# Side-chain changes in a minibinder against UspA

The target was the universal stress protein UspA from Exiguobacterium.

Target sequence: MESQYHTILVAVDGSKTADLAFEKAVKFSKLDHAKLVITHVIDIQTFANVRANKRFIDQNVTEYAQELLDRYEKRAREAGVETVELVIENGSPKTLIPKVIAPRVGAGLIVCGAVGMNAMERIMIGSVSENISRYAKCDIYIVRPKTLK

Starting binder sequence: DDPLAALRGFAGRVVRRLLSRPDILNDVKADVLRALGMEVEVDEDGRVHPIEYLQANPRRLRRRFERAEREGGVPASVVEAFERIMAEVEREQ

Folding the sequences together gives this model.
Amino acid sequence: MESQYHTILVAVDGSKTADLAFEKAVKFSKLDHAKLVITHVIDIQTFANVRANKRFIDQNVTEYAQELLDRYEKRAREAGVETVELVIENGSPKTLIPKVIAPRVGAGLIVCGAVGMNAMERIMIGSVSENISRYAKCDIYIVRPKTLK
Amino acid sequence: DDPLAALRGFAGRVVRRLLSRPDILNDVKADVLRALGMEVEVDEDGRVHPIEYLQANPRRLRRRFERAEREGGVPASVVEAFERIMAEVEREQ
């Protein structure tokens, strides 16, 4: 039997790079008939710096995360992925994704996008994907957009 | 800074060794990476830049390469480059 992934985790944040990672994860999930777990981590540090109306901000951020994942779930199911699970967490994506979420869902593969893209982006890697590659115990697939030319 | 910091372990060493070799043609480097399931870009100078990275163990890397050989055939020069680089990285363990 060829090596197959049974559960594939993709981390999304609404960016173009996350869209590319998602499309690759869908392709892998169809090939392996794997469960696709789509996760978004609400980065508490980003919102802790907003002084006003923290409770209202928390509600809006949760609604954003749910809407984001609902759109990805719809895309995955329309593309033919049989089993889709959504995971929303609050905290640090670079810690939670490799150390908490991936083990909890039994991911054999994490698919994620690089961050900080430019024309020389092969030199640059974002802190989330770097920490995923450093701490994850499973296979990792990292995607970045093509540069022009 | 390590431009391939996200690609660690055995797979990272394979990619770094392959890309650093002046004796391997850029087209061969690109074809090795494509056989491993990685998308690449080729810049204006002909240099190869992976844009999709797989971090996996040696057995999985070999299986991906073997699949590419079965499905489409891989030129002998690409096979030789892959096997040489794999052997070099394995010896460093």
């Amino acid at each position: 039997m060829e090596s197959q992934y049974h559960t594939i985790l993709v981390a999304v944040d609404g960016s173009k790079t996350a869209d590319l990672a998602f499309e690759k994860a869908v392709k892998f999930s169809k090939l392996d008939h794997a469960k696709l777990v789509i996760t978004h981590v609400i980065d508490i540090q980003t919102f802790a710096n907003v002084r006003a109306n923290k409770r209202f901000i928390d509600q809006n951020v949760t609604e954003y995360a749910q809407e984001l994942l609902d759109r990805y779930e719809k895309r995955a199911r329309e593309a033919g992925v049989e089993t889709v699970e959504l995971v929303i967490e609050n905290g640090s994506p670079k810690t939670l994704i490799p150390k908490v979420i991936a083990p909890r869902v039994g991911a054999g593969l994490i698919v994620c996008g690089a961050v900080g893209m430019n024309a020389m982006e092969r030199i640059m890697i974002g802190s989330v994907s770097e920490n995923i590659s450093r701490y994850a115990k499973c296979d990792i697939y990292i995607v970045r957009p093509k540069t022009l030319k | 800074d390590d431009p391939l910091a996200a690609l660690r372990g055995f797979a990272g060493r394979v990619v770094r060794r392959l890309l650093s070799r002046p004796d391997i043609l850029n087209d061969v480097k690109a074809d090795v990476l494509r056989a491993l399931g990685m998308e690449v870009e080729v810049d204006e100078d002909g240099r190869v830049h992976p844009i999709e990275y797989l971090q996996a163990n040696p057995r999985r890397l070999r299986r991906r390469f073997e699949r590419a050989e079965r499905e489409g055939g891989v030129p002998a020069s690409v096979v030789e480059a892959f096997e040489r680089i794999m052997a070099e990285v394995e010896r460093e363990q």

All structures and all shifts in binding described here were computed, and none was measured.

## Q55I

Binder Q55, in the third strand, paired through its backbone with target I140, packed against I140 and S133, and hydrogen-bonded to the S133 backbone. Isoleucine was predicted to strengthen binding, and this mutant became the working design.

I55 gave up S133 but kept the pairing and packing with I140, while binder R8 gained a salt bridge to target E130. A β-branched, nonpolar residue probably suited both the strand and its hydrophobic neighbor.

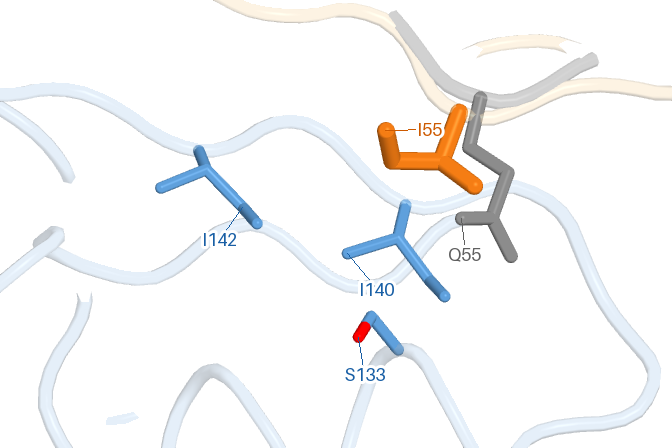
Q55I near target S133, I140 and I142, with the old side chain gray, the new one orange and target residues blue. Each close-up shows one of several predicted models, with close polar atoms joined by dashes; a bond that most other predictions lack is treated as absent in the text.

## E52R + Y53P

Binder E52 formed a salt bridge with target K24, hydrogen-bonded to Y141 and packed on Y141 and V143. Binder Y53 paired with target I142 and hydrogen-bonded to R144. Predicted affinity decreased sharply, and the mutant was dropped.

No reliable pose emerged. Either change could have been responsible: arginine would bring positive charge toward K24, and proline lacks the amide hydrogen used in strand pairing.

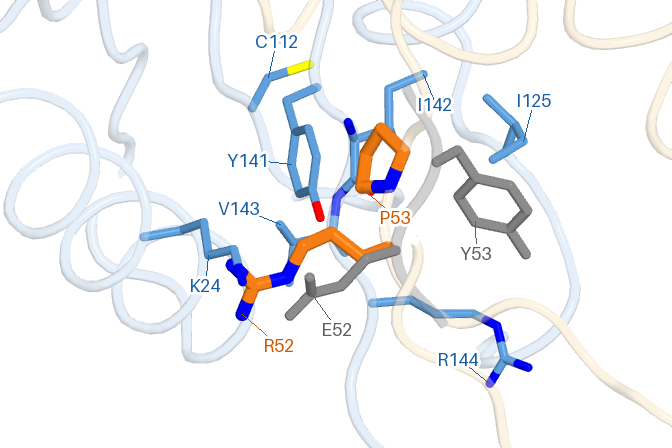
E52R + Y53P laid onto the earlier pose, near target K24, Y141, I142 and R144.

## D43L

Binder D43, in the first strand, rested against target L148. With leucine the design ranked about the same, so aspartate stayed.

L43 found no lasting contact. L148 lies near the end of the target chain, perhaps too exposed to reward a hydrophobic partner.

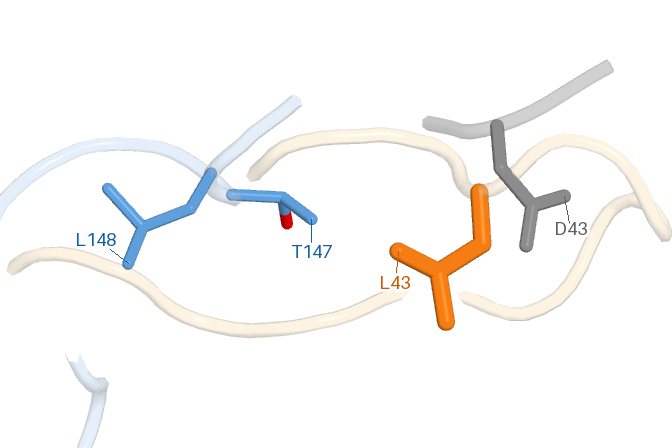
D43L beside target T147 and L148.

## D43E + Y53N

These changes lengthened the acid touching target L148 and replaced the tyrosine lying on I142. The mutant was predicted to bind much more weakly and was set aside.

It could not be placed with confidence. Since position 43 had tolerated leucine, suspicion fell on Y53N, as asparagine offers little nonpolar surface and favors strands poorly.

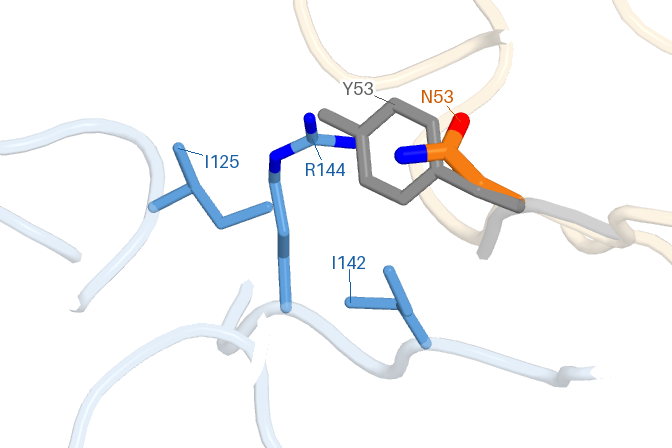
Y53N near target I125, I142 and R144.

## L54W + I55V

Binder L54 packed on target Y141, and I55 on I140. The pair of changes ranked far lower and was not kept.

The model settled on no dependable complex. Tryptophan may have crowded the paired strands, or valine may have covered too little of I140.

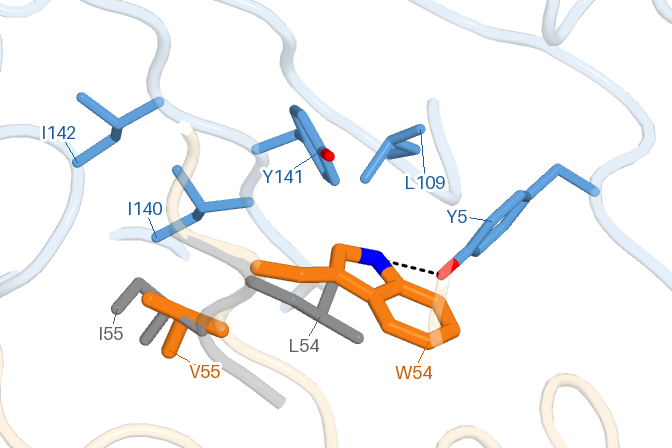
L54W + I55V near target Y5, L109, I140 and Y141.

## G37Y + R59S

Binder G37, in a loop, hydrogen-bonded through its backbone to target Y141, whereas R59, in the third helix, had no stable partner. Predicted affinity increased greatly, and both changes entered the working design.

Y37 preserved the backbone bond, and S59 remained without a steady contact. Elsewhere, binder A56 met target D139 and binder R67 formed a salt bridge with target D32. The helix may have settled closer, but the contacts at the changed positions did not explain the gain.

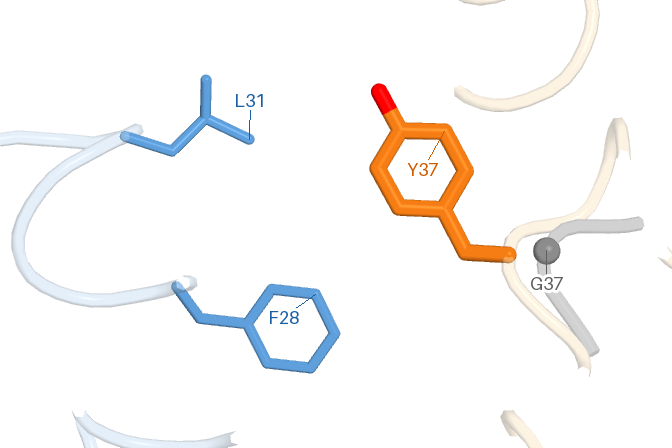
G37Y near target F28 and L31.

## L54R + R60E

Binder L54 lay on target Y141, while R60 packed on target Y5 and formed a salt bridge with D139. These changes were predicted to weaken binding severely and were discarded.

No trustworthy pose was found. Glutamate would be expected to repel D139, and arginine would put a charge into a nonpolar contact.

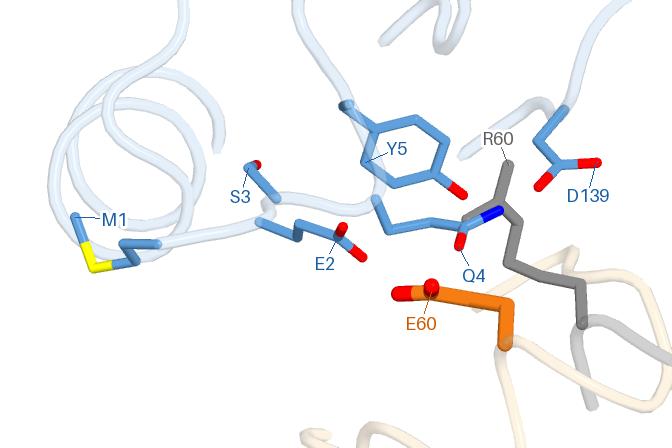
R60E near target D139 and the segment from M1 to Y5.

## A6E + Y53W

Binder A6 touched target I125 and made a backbone hydrogen bond to S133, and Y53 paired with and packed on I142. The mutant ranked lower, leaving the working design unchanged.

E6 traded its contacts for a hydrogen bond to target S129 and packing on I142. W53 kept the pairing and also reached R144. The cost may have come from placing an acid against hydrophobic I142, though the larger ring could have contributed.

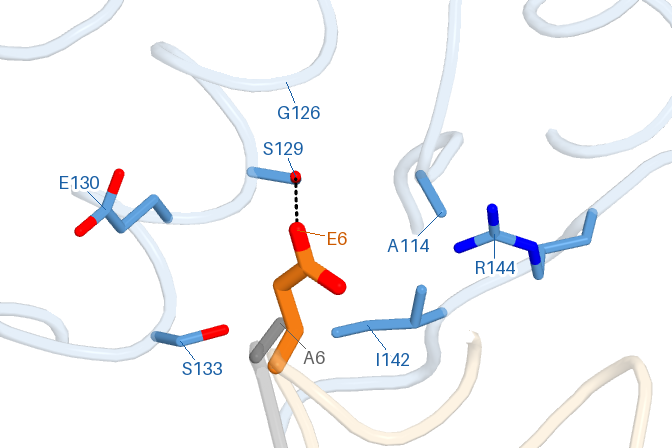
A6E near target S129, E130, S133 and I142.

## E41D + R67M

Binder E41 packed on target K146 and T147 and hydrogen-bonded to T147, including its backbone. Binder R67 touched target L31 and formed a salt bridge with D32. Predicted affinity decreased steeply, so neither change was retained.

D41 only grazed T147, and M67 only brushed target S3. Aspartate was probably too short to reach the target's tail, and methionine could not replace an ion pair.

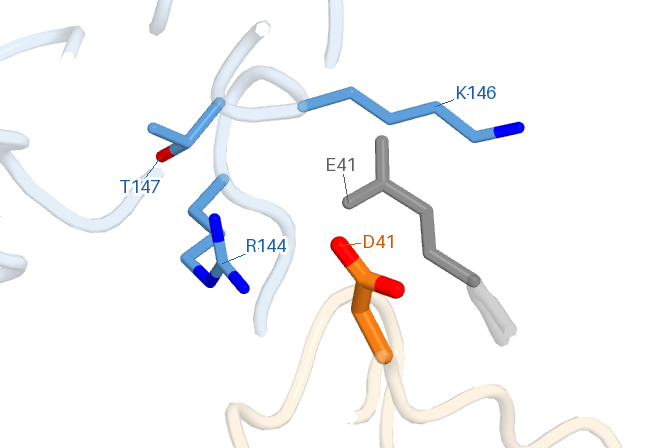
E41D beside target R144, K146 and T147.

## L7K + E41V

Binder L7 made only glancing contact with target S133, while E41 held K146 and T147. The mutant was predicted to bind far more weakly and went no further.

Its pose was uncertain. Valine has no side-chain group to hydrogen-bond with the tail, again suggesting a need for glutamate, although the added lysine could also have mattered.

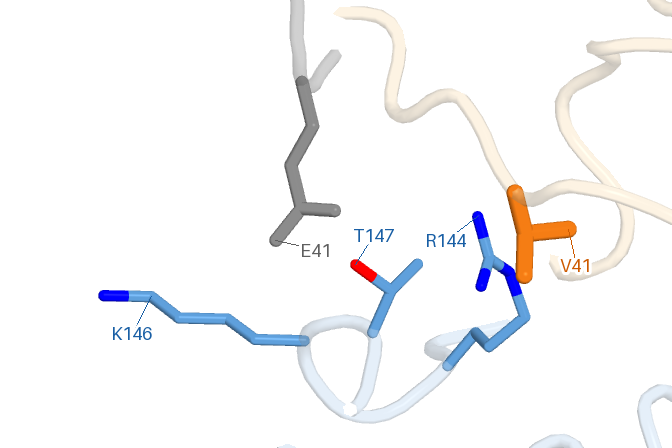
E41V laid onto the earlier pose, beside target R144, K146 and T147.

## E52S + A56M

Binder E52 formed a salt bridge with target K24, hydrogen-bonded to Y141 and packed on Y141 and V143. Binder A56 touched target D139. The changes were predicted to strengthen binding substantially, giving a new working design.

S52 kept the hydrogen bond and packing with Y141, and M56 lay on D139. Binder E39 took over the K24 salt bridge, and binder Y37 packed on target L31. The smaller serine may have made room for these neighbors, but its share could not be separated from methionine's.

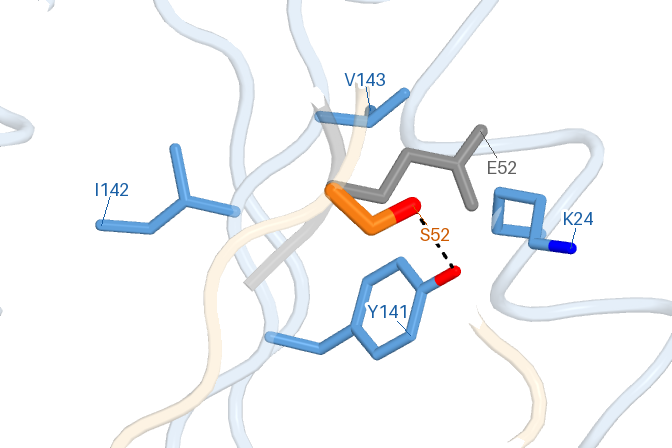
E52S near target K24, Y141, I142 and V143.

## E41T + I55R

Binder E41 now formed a salt bridge with target R144 and contacted K146 through L148. I55 paired with target I140 and touched S133. The mutant ranked lower and was not adopted.

T41 retained only packing on K146. R55 stayed paired with I140 and added hydrogen bonds to the backbone of target A136 and C138, apparently too little to offset the contacts lost along the tail.

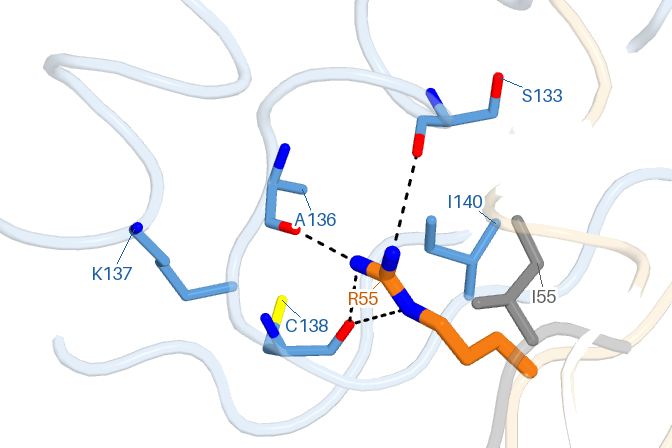
I55R near target S133, A136, C138 and I140.

## P50A

Binder P50, in the second strand, made a backbone hydrogen bond to target R144. Alanine left predicted affinity essentially unchanged, and proline remained.

A50 scarcely met R144, suggesting that neither this bond nor the proline ring contributed much.

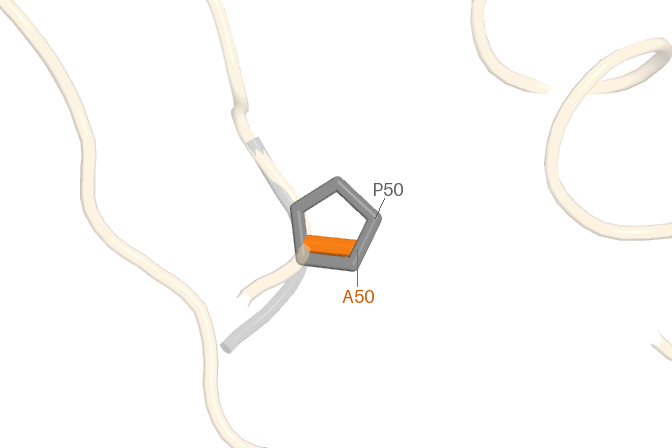
P50A, with no target residue close enough to be drawn.

## S52A + R60L

Binder S52 hydrogen-bonded to target Y141. Binder R60 formed a salt bridge with target D139, packed on Y5 and hydrogen-bonded to the E2 backbone. The mutant ranked much lower and was rejected.

A52 packed on Y141 and V143 without a hydrogen bond, and L60 hardly reached D139. Both positions had lost polar interactions, and either loss might have explained the result.

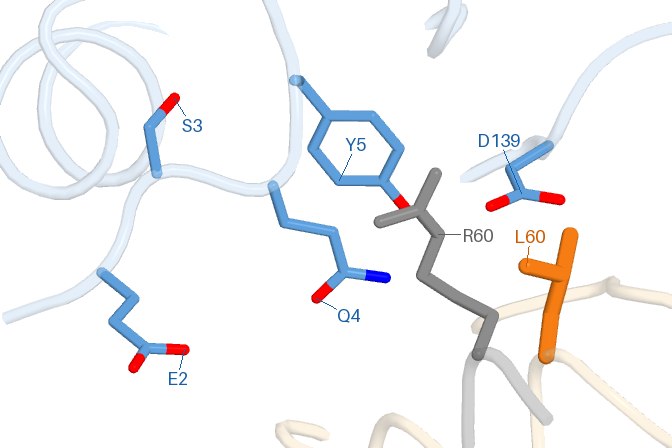
R60L near target D139 and the segment from E2 to Y5.

## I55L + R60Y

Binder I55 lay against target S133 and I140, while R60 linked D139 with the target's N-terminus. A large decrease in affinity was predicted, and the working design stood.

L55 reproduced isoleucine's contacts, but Y60 made only marginal contact with D139. The missing salt bridge was the likelier cause, although leucine is also a weaker strand former.

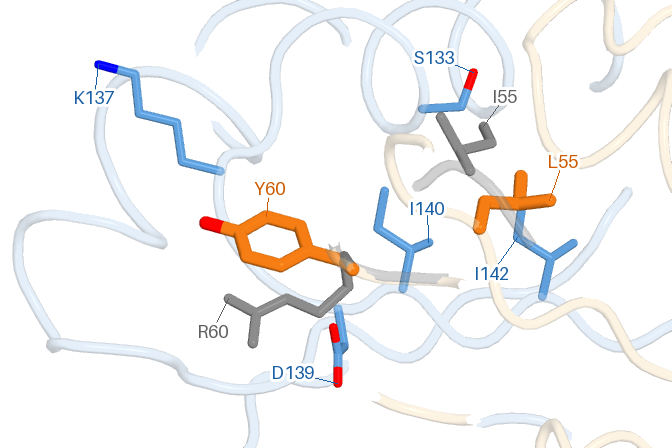
I55L + R60Y near target S133, D139 and I140, with the old binder laid onto the new pose.

## S52A

This single change removed the hydroxyl from binder S52, which hydrogen-bonded to and packed on target Y141. It was predicted to weaken binding greatly, so serine stayed.

A52 still touched Y141, but the hydrogen bond was gone, making it the probable source of serine's value. This change alone could also have accounted for the fall with S52A + R60L.

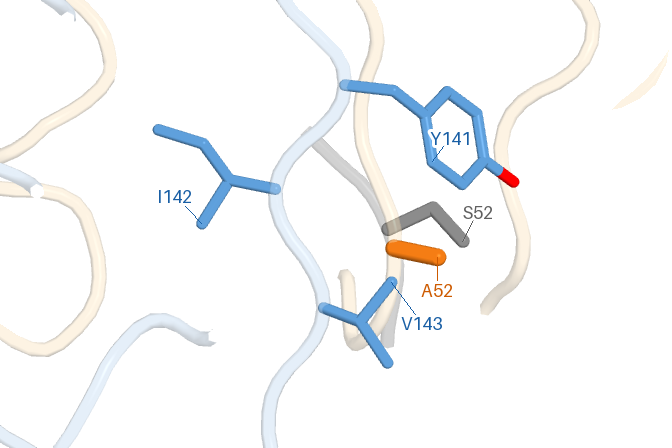
S52A beside target Y141, I142 and V143.

## L54I + R67S

Binder L54 packed on target Y141. Binder R67 packed on target L31, hydrogen-bonded to its backbone and formed a salt bridge with D32. The mutant was predicted to bind more tightly, and both changes were kept.

I54 still lay on Y141, and S67 kept only the packing on L31. Binder R63 and R64 formed salt bridges with D32 in this model, probably making R67 dispensable. Binder Y37 gained contacts with target K24 and K27. β-branching at position 54 may have steadied the strand, though neither change was tested alone.

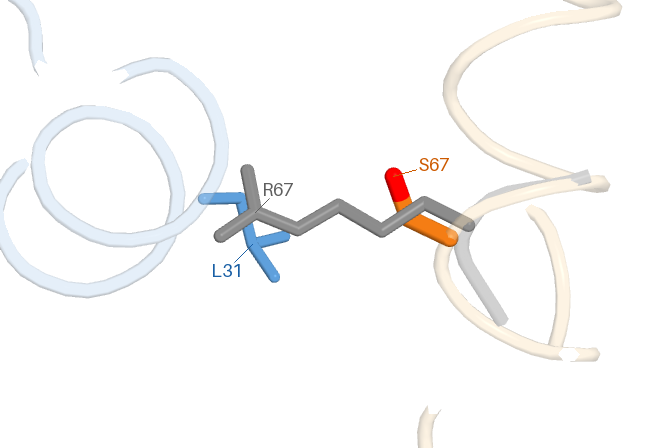
R67S beside target L31, with the old binder laid onto the new pose.

## What UspA wants from a binder

The best design carried G37Y + E52S + L54I + Q55I + A56M + R59S + R67S. It ranked far higher than the starting binder, and its interface was predicted with confidence.

Final binder sequence: DDPLAALRGFAGRVVRRLLSRPDILNDVKADVLRALYMEVEVDEDGRVHPISYIIMNPSRLRRRFESAEREGGVPASVVEAFERIMAEVEREQ

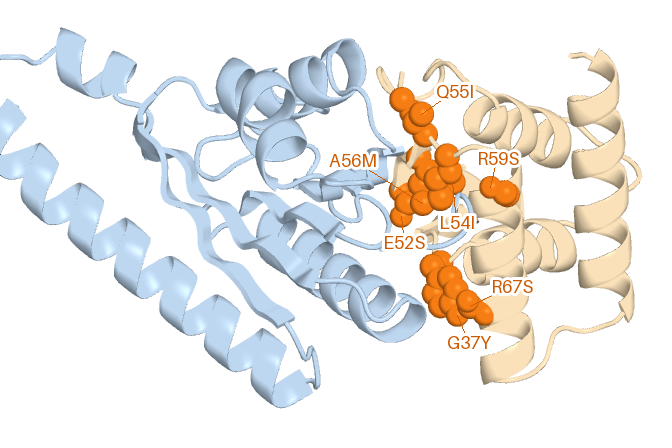
The final complex, with the target pale blue, the binder pale orange and side chains that differ from the start as orange spheres.

The predictions favored a binder that paired its backbone with target I140, I142 and R144, through positions 55, 53 and 51. Along this stretch they favored tyrosine at 53 against I142, isoleucines at 54 and 55 against Y141 and I140, and a small hydrogen-bonding residue at 52 for Y141. Only the preferences for isoleucine over glutamine at 55 and serine over alanine at 52 rested on single changes.

Around the strand, the favored design placed binder E41 against the target's tail, R60 against D139, R63 and R64 against D32, and E39 against K24. Binder Y37 covered target K27, F28 and L31. Positions 43 and 50 each tolerated a substitution, and 59 and 67 accepted serine.

The predictions argued against removing the hydroxyl at 52. With less certainty, because the changes came in pairs, they also disfavored shortening E41, losing the positive charge at 60, putting proline or asparagine at 53, and placing a bulky or charged residue at 54.